# Fitting a nanobody to a DUF1569 protein

The surface this nanobody covers is built mostly from helices, bordered by loops and a short stretch of strand. It belongs to a DUF1569 domain-containing protein from Flavobacteriaceae.

Target sequence: MALNLDLIQAQLNEMKEYISEKDIKNSSVSSAPVEWHLSHSLKVINNIISSLESSDPGNFKKEFSFWKVVIFLTRKIPRGRARSPKAVLPPEDITLEHLKGEWSKAKQNVSLINSFPGKAHFEHPYFKHLDRNQTKKFLEIHTEHHLKIIREILEKG

Starting nanobody sequence: EVQLLESGGGEVQPGGSLRLSCAASGFKISKYITSWYRQAPGKQREWVSEIMPAGRTGYAESVKGRFTISRDNAKNTLYLQMSSLRAEDTAVYYCAKFDNIDLLTGGRHWGQGTLVTVKP

Residues are numbered sequentially along each chain, without an antibody numbering scheme. Every structure and binding change here is computed rather than measured. Each variant is made from, and compared with, the working design, meaning the best one so far.

## The binding loops and the helical face

Should the variant with I33T, P53T and I101N be considered a predicted downgrade from the starting design?

Result: Yes, a large downgrade. Originally, I33 in CDR1 rests against target K43 and N47, P53 in CDR2 against target S50, and I101 in CDR3 against target P125 and Y126. With all three made polar, the nanobody has no reliable modelled placement. Lost nonpolar packing is a likely cause, though no single mutation can be blamed.

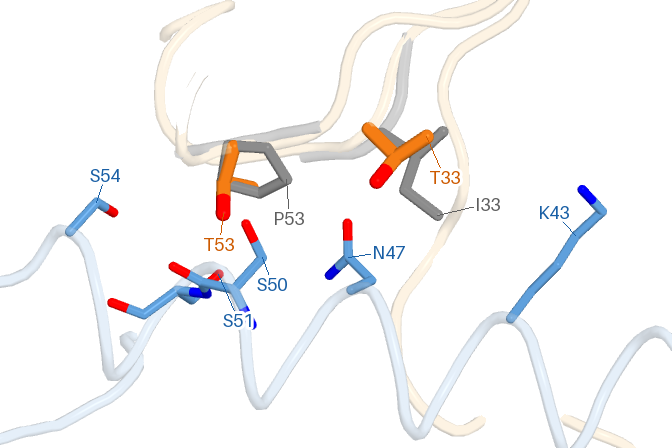
P53T and I33T are overlaid on the earlier pose, with old side chains gray, new ones orange, and target K43, N47, S50, S51 and S54 blue. The close-ups each come from a single predicted structure, whose polar contacts are dashed; the text goes by what most predictions agree on, which may be fewer bonds.

Is L103F, in CDR3, good or bad for predicted binding?

Result: Neither good nor bad. Leucine touches target V44 and H142 and makes a backbone hydrogen bond to target H40. Phenylalanine keeps H142 and trades the others for target I77 and F138. One set of contacts seems to compensate for the other, and the working design stays as it is.

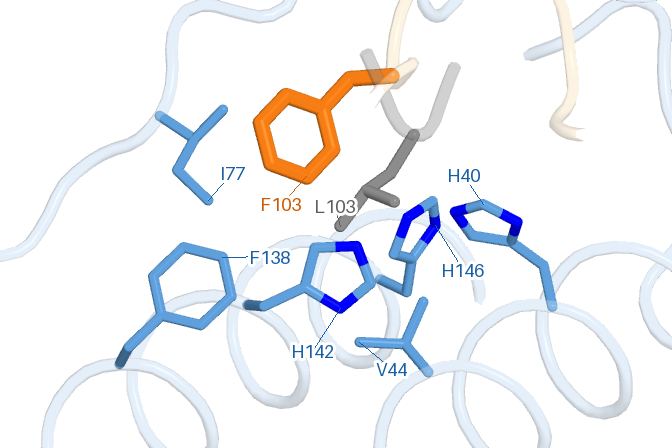
L103F is shown with target H40, V44, I77, F138, H142 and H146.

Is the nanobody expected to be a worse binder after N100I, L103F and G106D, all in CDR3?

Result: No, it is predicted to bind far better. Position 100 gives up a hydrogen bond to target N47 and settles against target V44 and F122, nonpolar partners that suit isoleucine. Binder F103 now makes a backbone-to-backbone hydrogen bond with target A82, and D106 forms a backbone hydrogen bond to target W36, which glycine only grazes. Elsewhere, binder K31 gains a backbone hydrogen bond to target N47, while binder L104 leaves target H145.

This variant alone cannot divide the credit. All three mutations are carried into the new working design.

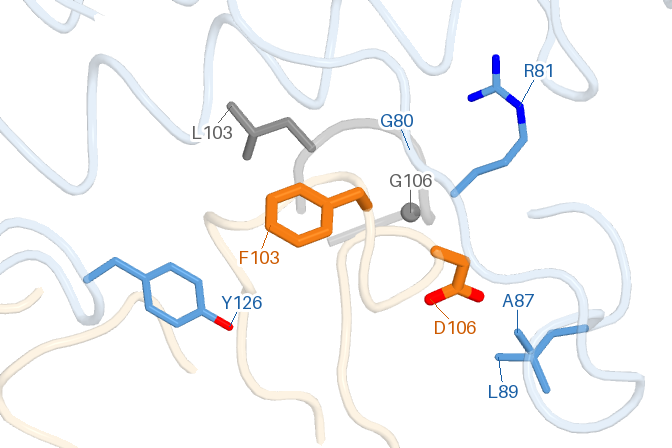
L103F and G106D are shown near target G80, R81, A87, L89 and Y126, with the old binder overlaid on the new pose.

## Around target S50 and N47

Does A54Y, in CDR2, leave predicted binding increased, decreased or unchanged?

Result: Decreased, by a wide margin. Alanine lies against target E53 and makes a backbone hydrogen bond to target S50. The tyrosine variant has no dependable pose, plausibly because a large ring cannot fit where the loop runs so close to the helix.

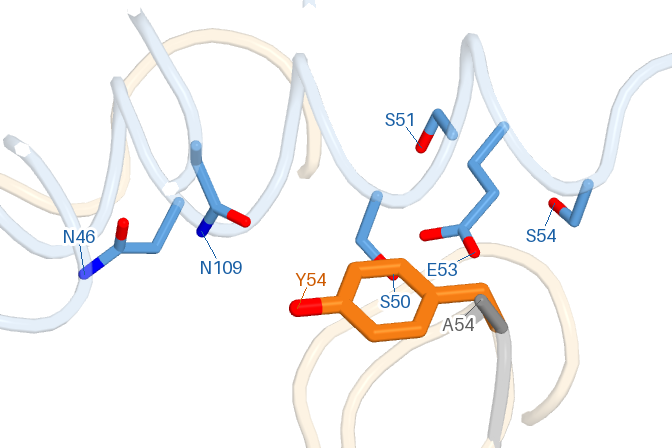
A54Y is overlaid on the earlier pose beside target N46, S50, E53, S54 and N109.

Does P53S give better predicted affinity than the working design has?

Result: No, much poorer affinity. Proline sits against target S50, whereas serine only brushes it and target N47, S51 and S54. Binder K31 also loses its bond to target N47, and binder Q44 and A54 lose their packing against target D93 and E53, respectively. The proline ring may both supply a contact surface and hold CDR2 in shape.

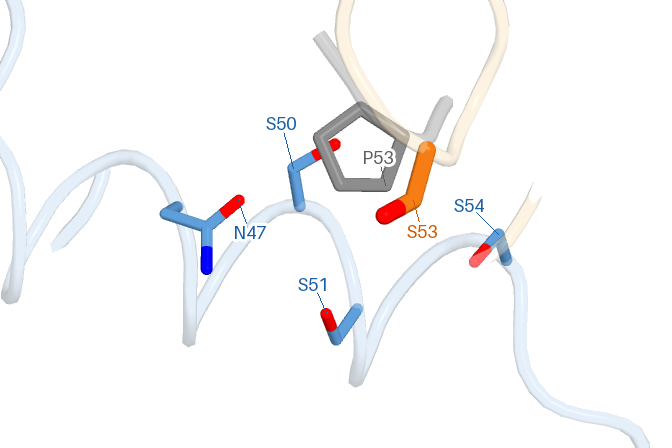
P53S is shown with target N47, S50, S51 and S54.

How do I33Y, I101V and L104D together rate as a modification to modelled binding?

Result: Harmful, most likely. Y33 keeps the isoleucine's contacts with target K43 and N47. The shorter V101 stays on target P125 but exchanges Y126 for H124, and position 104 goes from skimming target A82 to skimming R81.

Binder Q44 replaces Y37 against target E92, and binder R56 gains a hydrogen bond to target N109. However, binder K31 loses its bond to target N47, and binder E50 its salt bridge to target K43. These scattered changes suggest a shifted fit without identifying the mutation responsible.

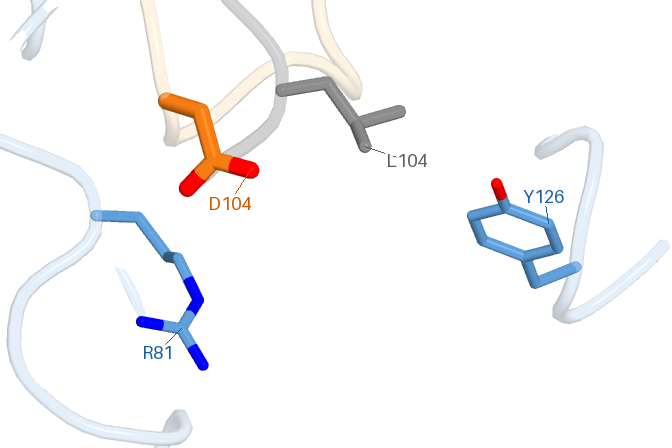
L104D is shown with target R81 and Y126.

Should P53T count as a predicted downgrade from the working design?

Result: Yes, a steep one. Proline's packing against target S50 gives way to a complex that cannot be placed with confidence. Threonine and serine both add a hydroxyl and free the backbone from the ring, so either polarity or flexibility could explain their shared outcome.

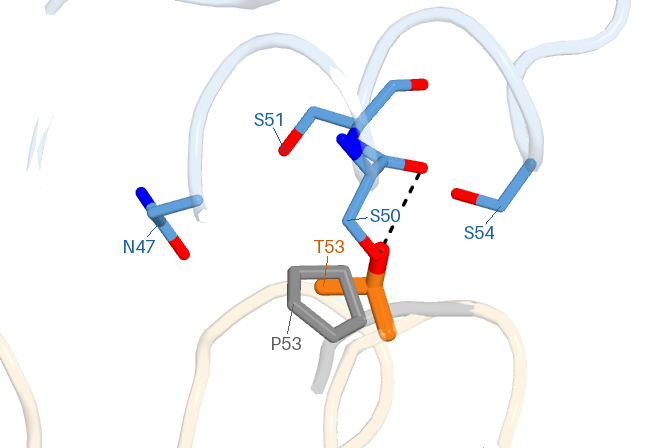
P53T is shown with target N47, S50, S51 and S54.

## The patch around target V44

Are K31N, F98W and G107T together good or bad for predicted binding?

Result: Very bad. In the working design, K31 in CDR1 forms a salt bridge with target E123. In CDR3, F98 covers target H40, K43, V44 and N47, while G107 lies just within reach of target W36. The variant yields no trustworthy pose. It removes a charge and adds bulk at two sites, and any of these could be costly.

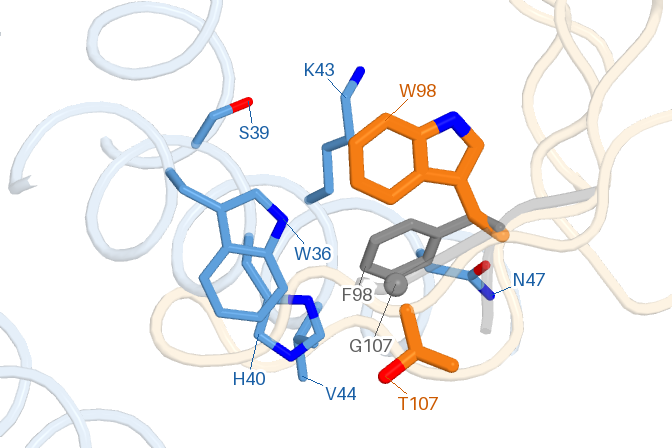
F98W and G107T are overlaid on the earlier pose near target W36, H40, K43, V44 and N47.

Is the nanobody expected to bind worse than the working design after I100N?

Result: Yes, it is predicted to bind far worse. Restoring asparagine puts a polar amide where isoleucine meets target V44 and F122, and the placement becomes uncertain. This reversal isolates one of the three retained mutations and shows that the working design depends on I100, probably for its hydrophobic packing.

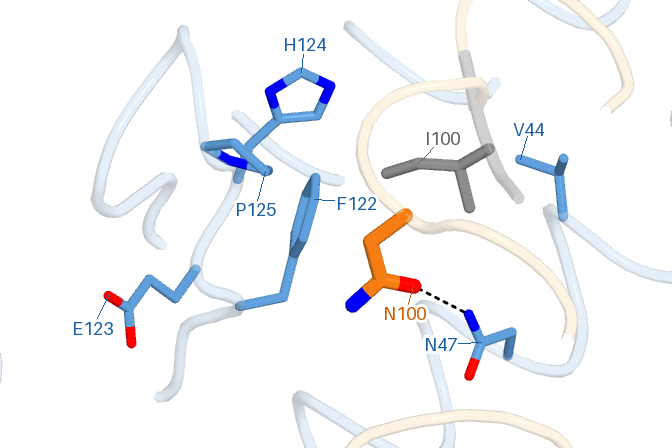
I100N is shown with target V44, N47, F122, E123, H124 and P125.

Is computed binding increased, decreased or unchanged by P53H, F98H and I101M?

Result: Greatly decreased. The binder gives up the proline against target S50, the phenyl ring over target V44 and the branched side chain against target P125 and Y126. No convincing pose emerges. Histidine's polarity and methionine's flexibility may suit these sites poorly, but their effects cannot be separated.

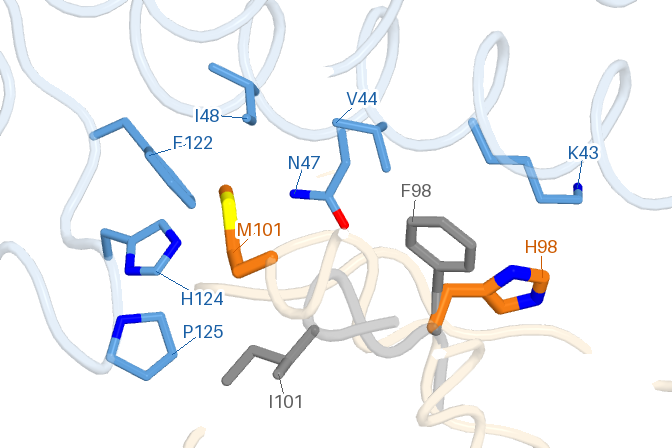
I101M and F98H are overlaid on the earlier pose near target K43, V44, N47, F122 and P125.

Does F98S improve on the working design's predicted affinity?

Result: No, it is far poorer. Phenylalanine spans target H40, K43, V44 and N47, on successive helical turns. Serine is presumably too small and polar to cover that surface, and this mutation alone leaves the nanobody without a reliable placement.

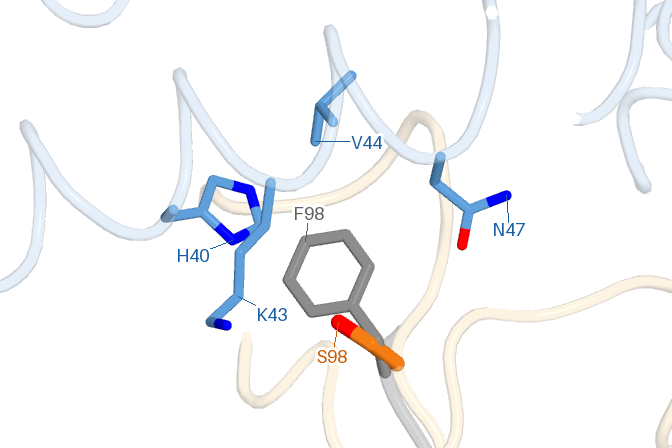
F98S is overlaid on the earlier pose beside target H40, K43, V44 and N47.

## CDR3 and the CDR2 side of the interface

How does T105G, in CDR3, rate as a modification to predicted binding?

Result: Beneficial, most likely. Neither threonine nor glycine keeps steady contact with the target, and target K43 loses both its salt bridge with binder E50 and its packing with binder R108. The contacts do not explain the gain, although glycine might let the loop bend with less strain. G105 joins the working design.

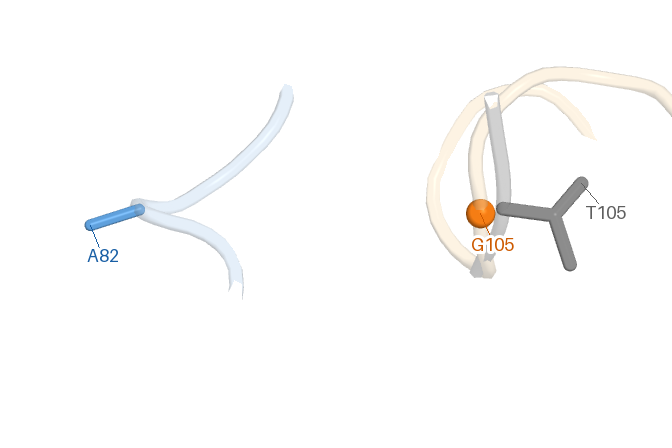
T105G is shown with target A82.

Is the variant with I33L, R56W and D102E a predicted downgrade?

Result: Yes, a large one. In the working design, I33 lies against target K43 and N47, and R56 in CDR2 pairs with target E53. Binder D102 hydrogen-bonds to target H40, H142 and H146. The variant has no clear pose. Altered branching at 33, the lost charge at 56 or an overlong acid among the histidines could each contribute.

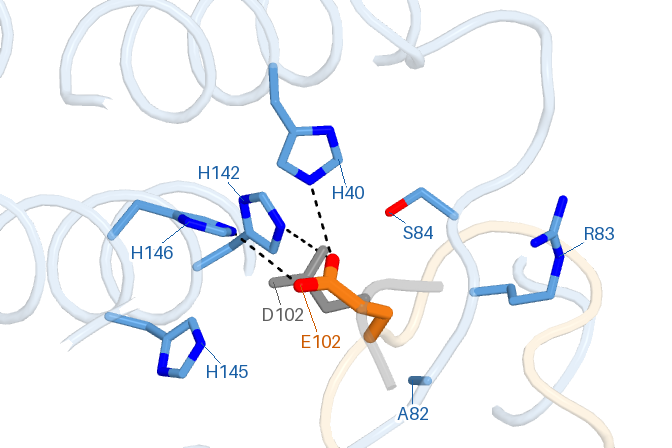
D102E is shown with target H40, R83, H142, H145 and H146.

Is I100T good or bad for modelled binding?

Result: Very bad. Threonine touches target I48 instead of V44 and F122. Binder E50 regains its salt bridge to target K43, but binder K31 loses its bond to target N47. Threonine branches as isoleucine does, so this site appears to need size and nonpolar character as well, consistent with the asparagine result.

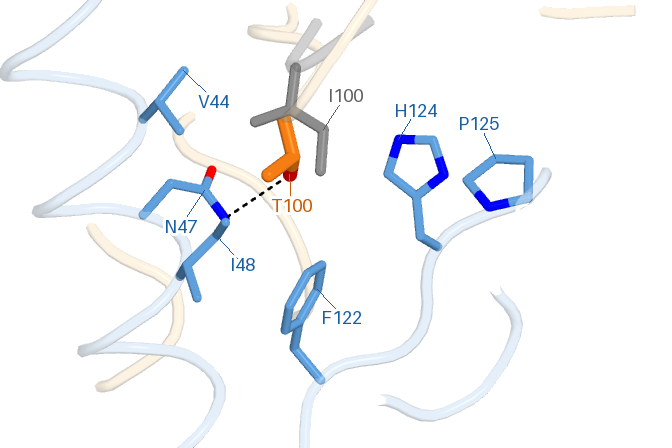
I100T is shown with target V44, N47, I48, F122, H124 and P125.

Is the nanobody expected to be a worse binder after A54S?

Result: Yes, it is predicted to bind much worse. Serine keeps the backbone hydrogen bond to target S50 and adds one from its side chain, but loses alanine's packing against target E53. The new bond may not repay the cost of taking a hydroxyl out of water. As with tyrosine, a lack of room is also possible.

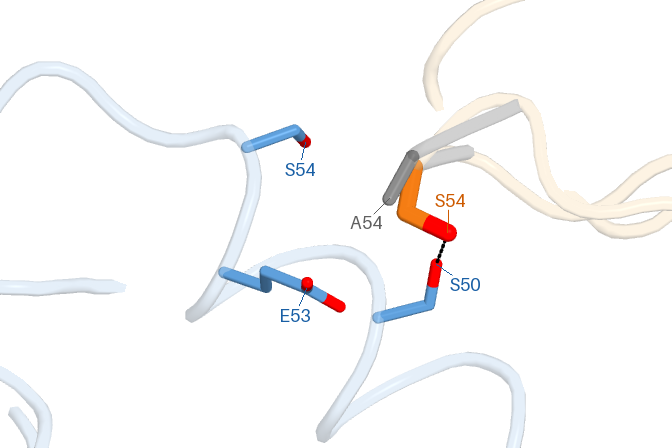
A54S is shown with target S50, E53 and S54.

Do A54P, L104R and G107N leave predicted binding increased, decreased or unchanged?

Result: Sharply decreased. Binder L104 and G107 have no lasting target contacts in the working design, whereas A54 has its backbone bond to target S50. Proline lacks a backbone amide hydrogen and could disrupt that arrangement. With three mutations and no dependable pose, this remains an inference.

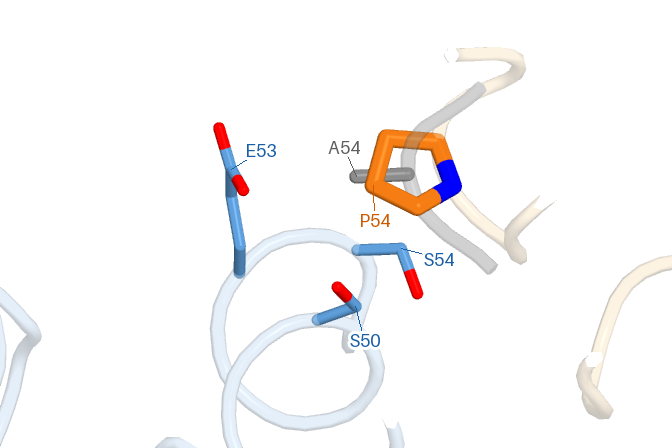
A54P is shown with target S50, E53 and S54.

## The whole interface

The best design overall carries N100I, L103F, T105G and G106D. Its interface is modelled with confidence, and it is predicted to bind far better than the start.

Final nanobody sequence: EVQLLESGGGEVQPGGSLRLSCAASGFKISKYITSWYRQAPGKQREWVSEIMPAGRTGYAESVKGRFTISRDNAKNTLYLQMSSLRAEDTAVYYCAKFDIIDFLGDGRHWGQGTLVTVKP

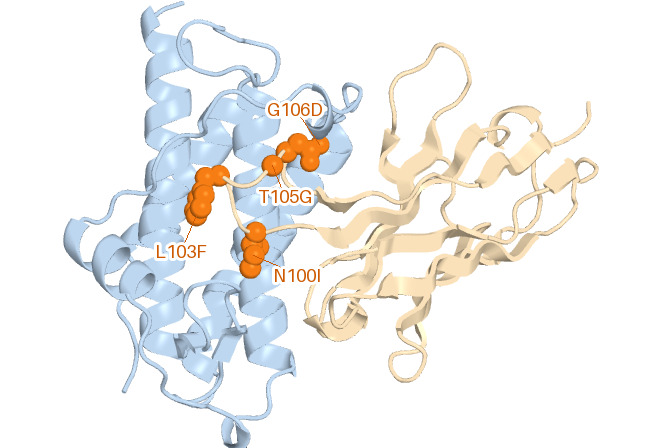
The final complex has the target pale blue and the binder pale orange, with side chains that differ from the start as orange spheres.

The predictions favor a nonpolar core in CDR3, with phenylalanine at 98 across the target helix and isoleucine at 100 against target V44 and F122. In CDR2, they favor compact proline at 53 and alanine at 54 beside target S50. Single mutations support all four choices, as well as glycine over threonine at 105.

Other preferences are less certain because they rest on contacts and combined mutations. Binder I33 and I101 extend the nonpolar packing, K31 and R56 supply positive charges for target E123 and E53, and binder D102 offers a short acid to the target's histidines. Position 103 accepts leucine or phenylalanine in the starting design.

The predictions argue against polar replacements at 53, 98 and 100, and against enlarging 54, even when doing so adds a hydrogen bond.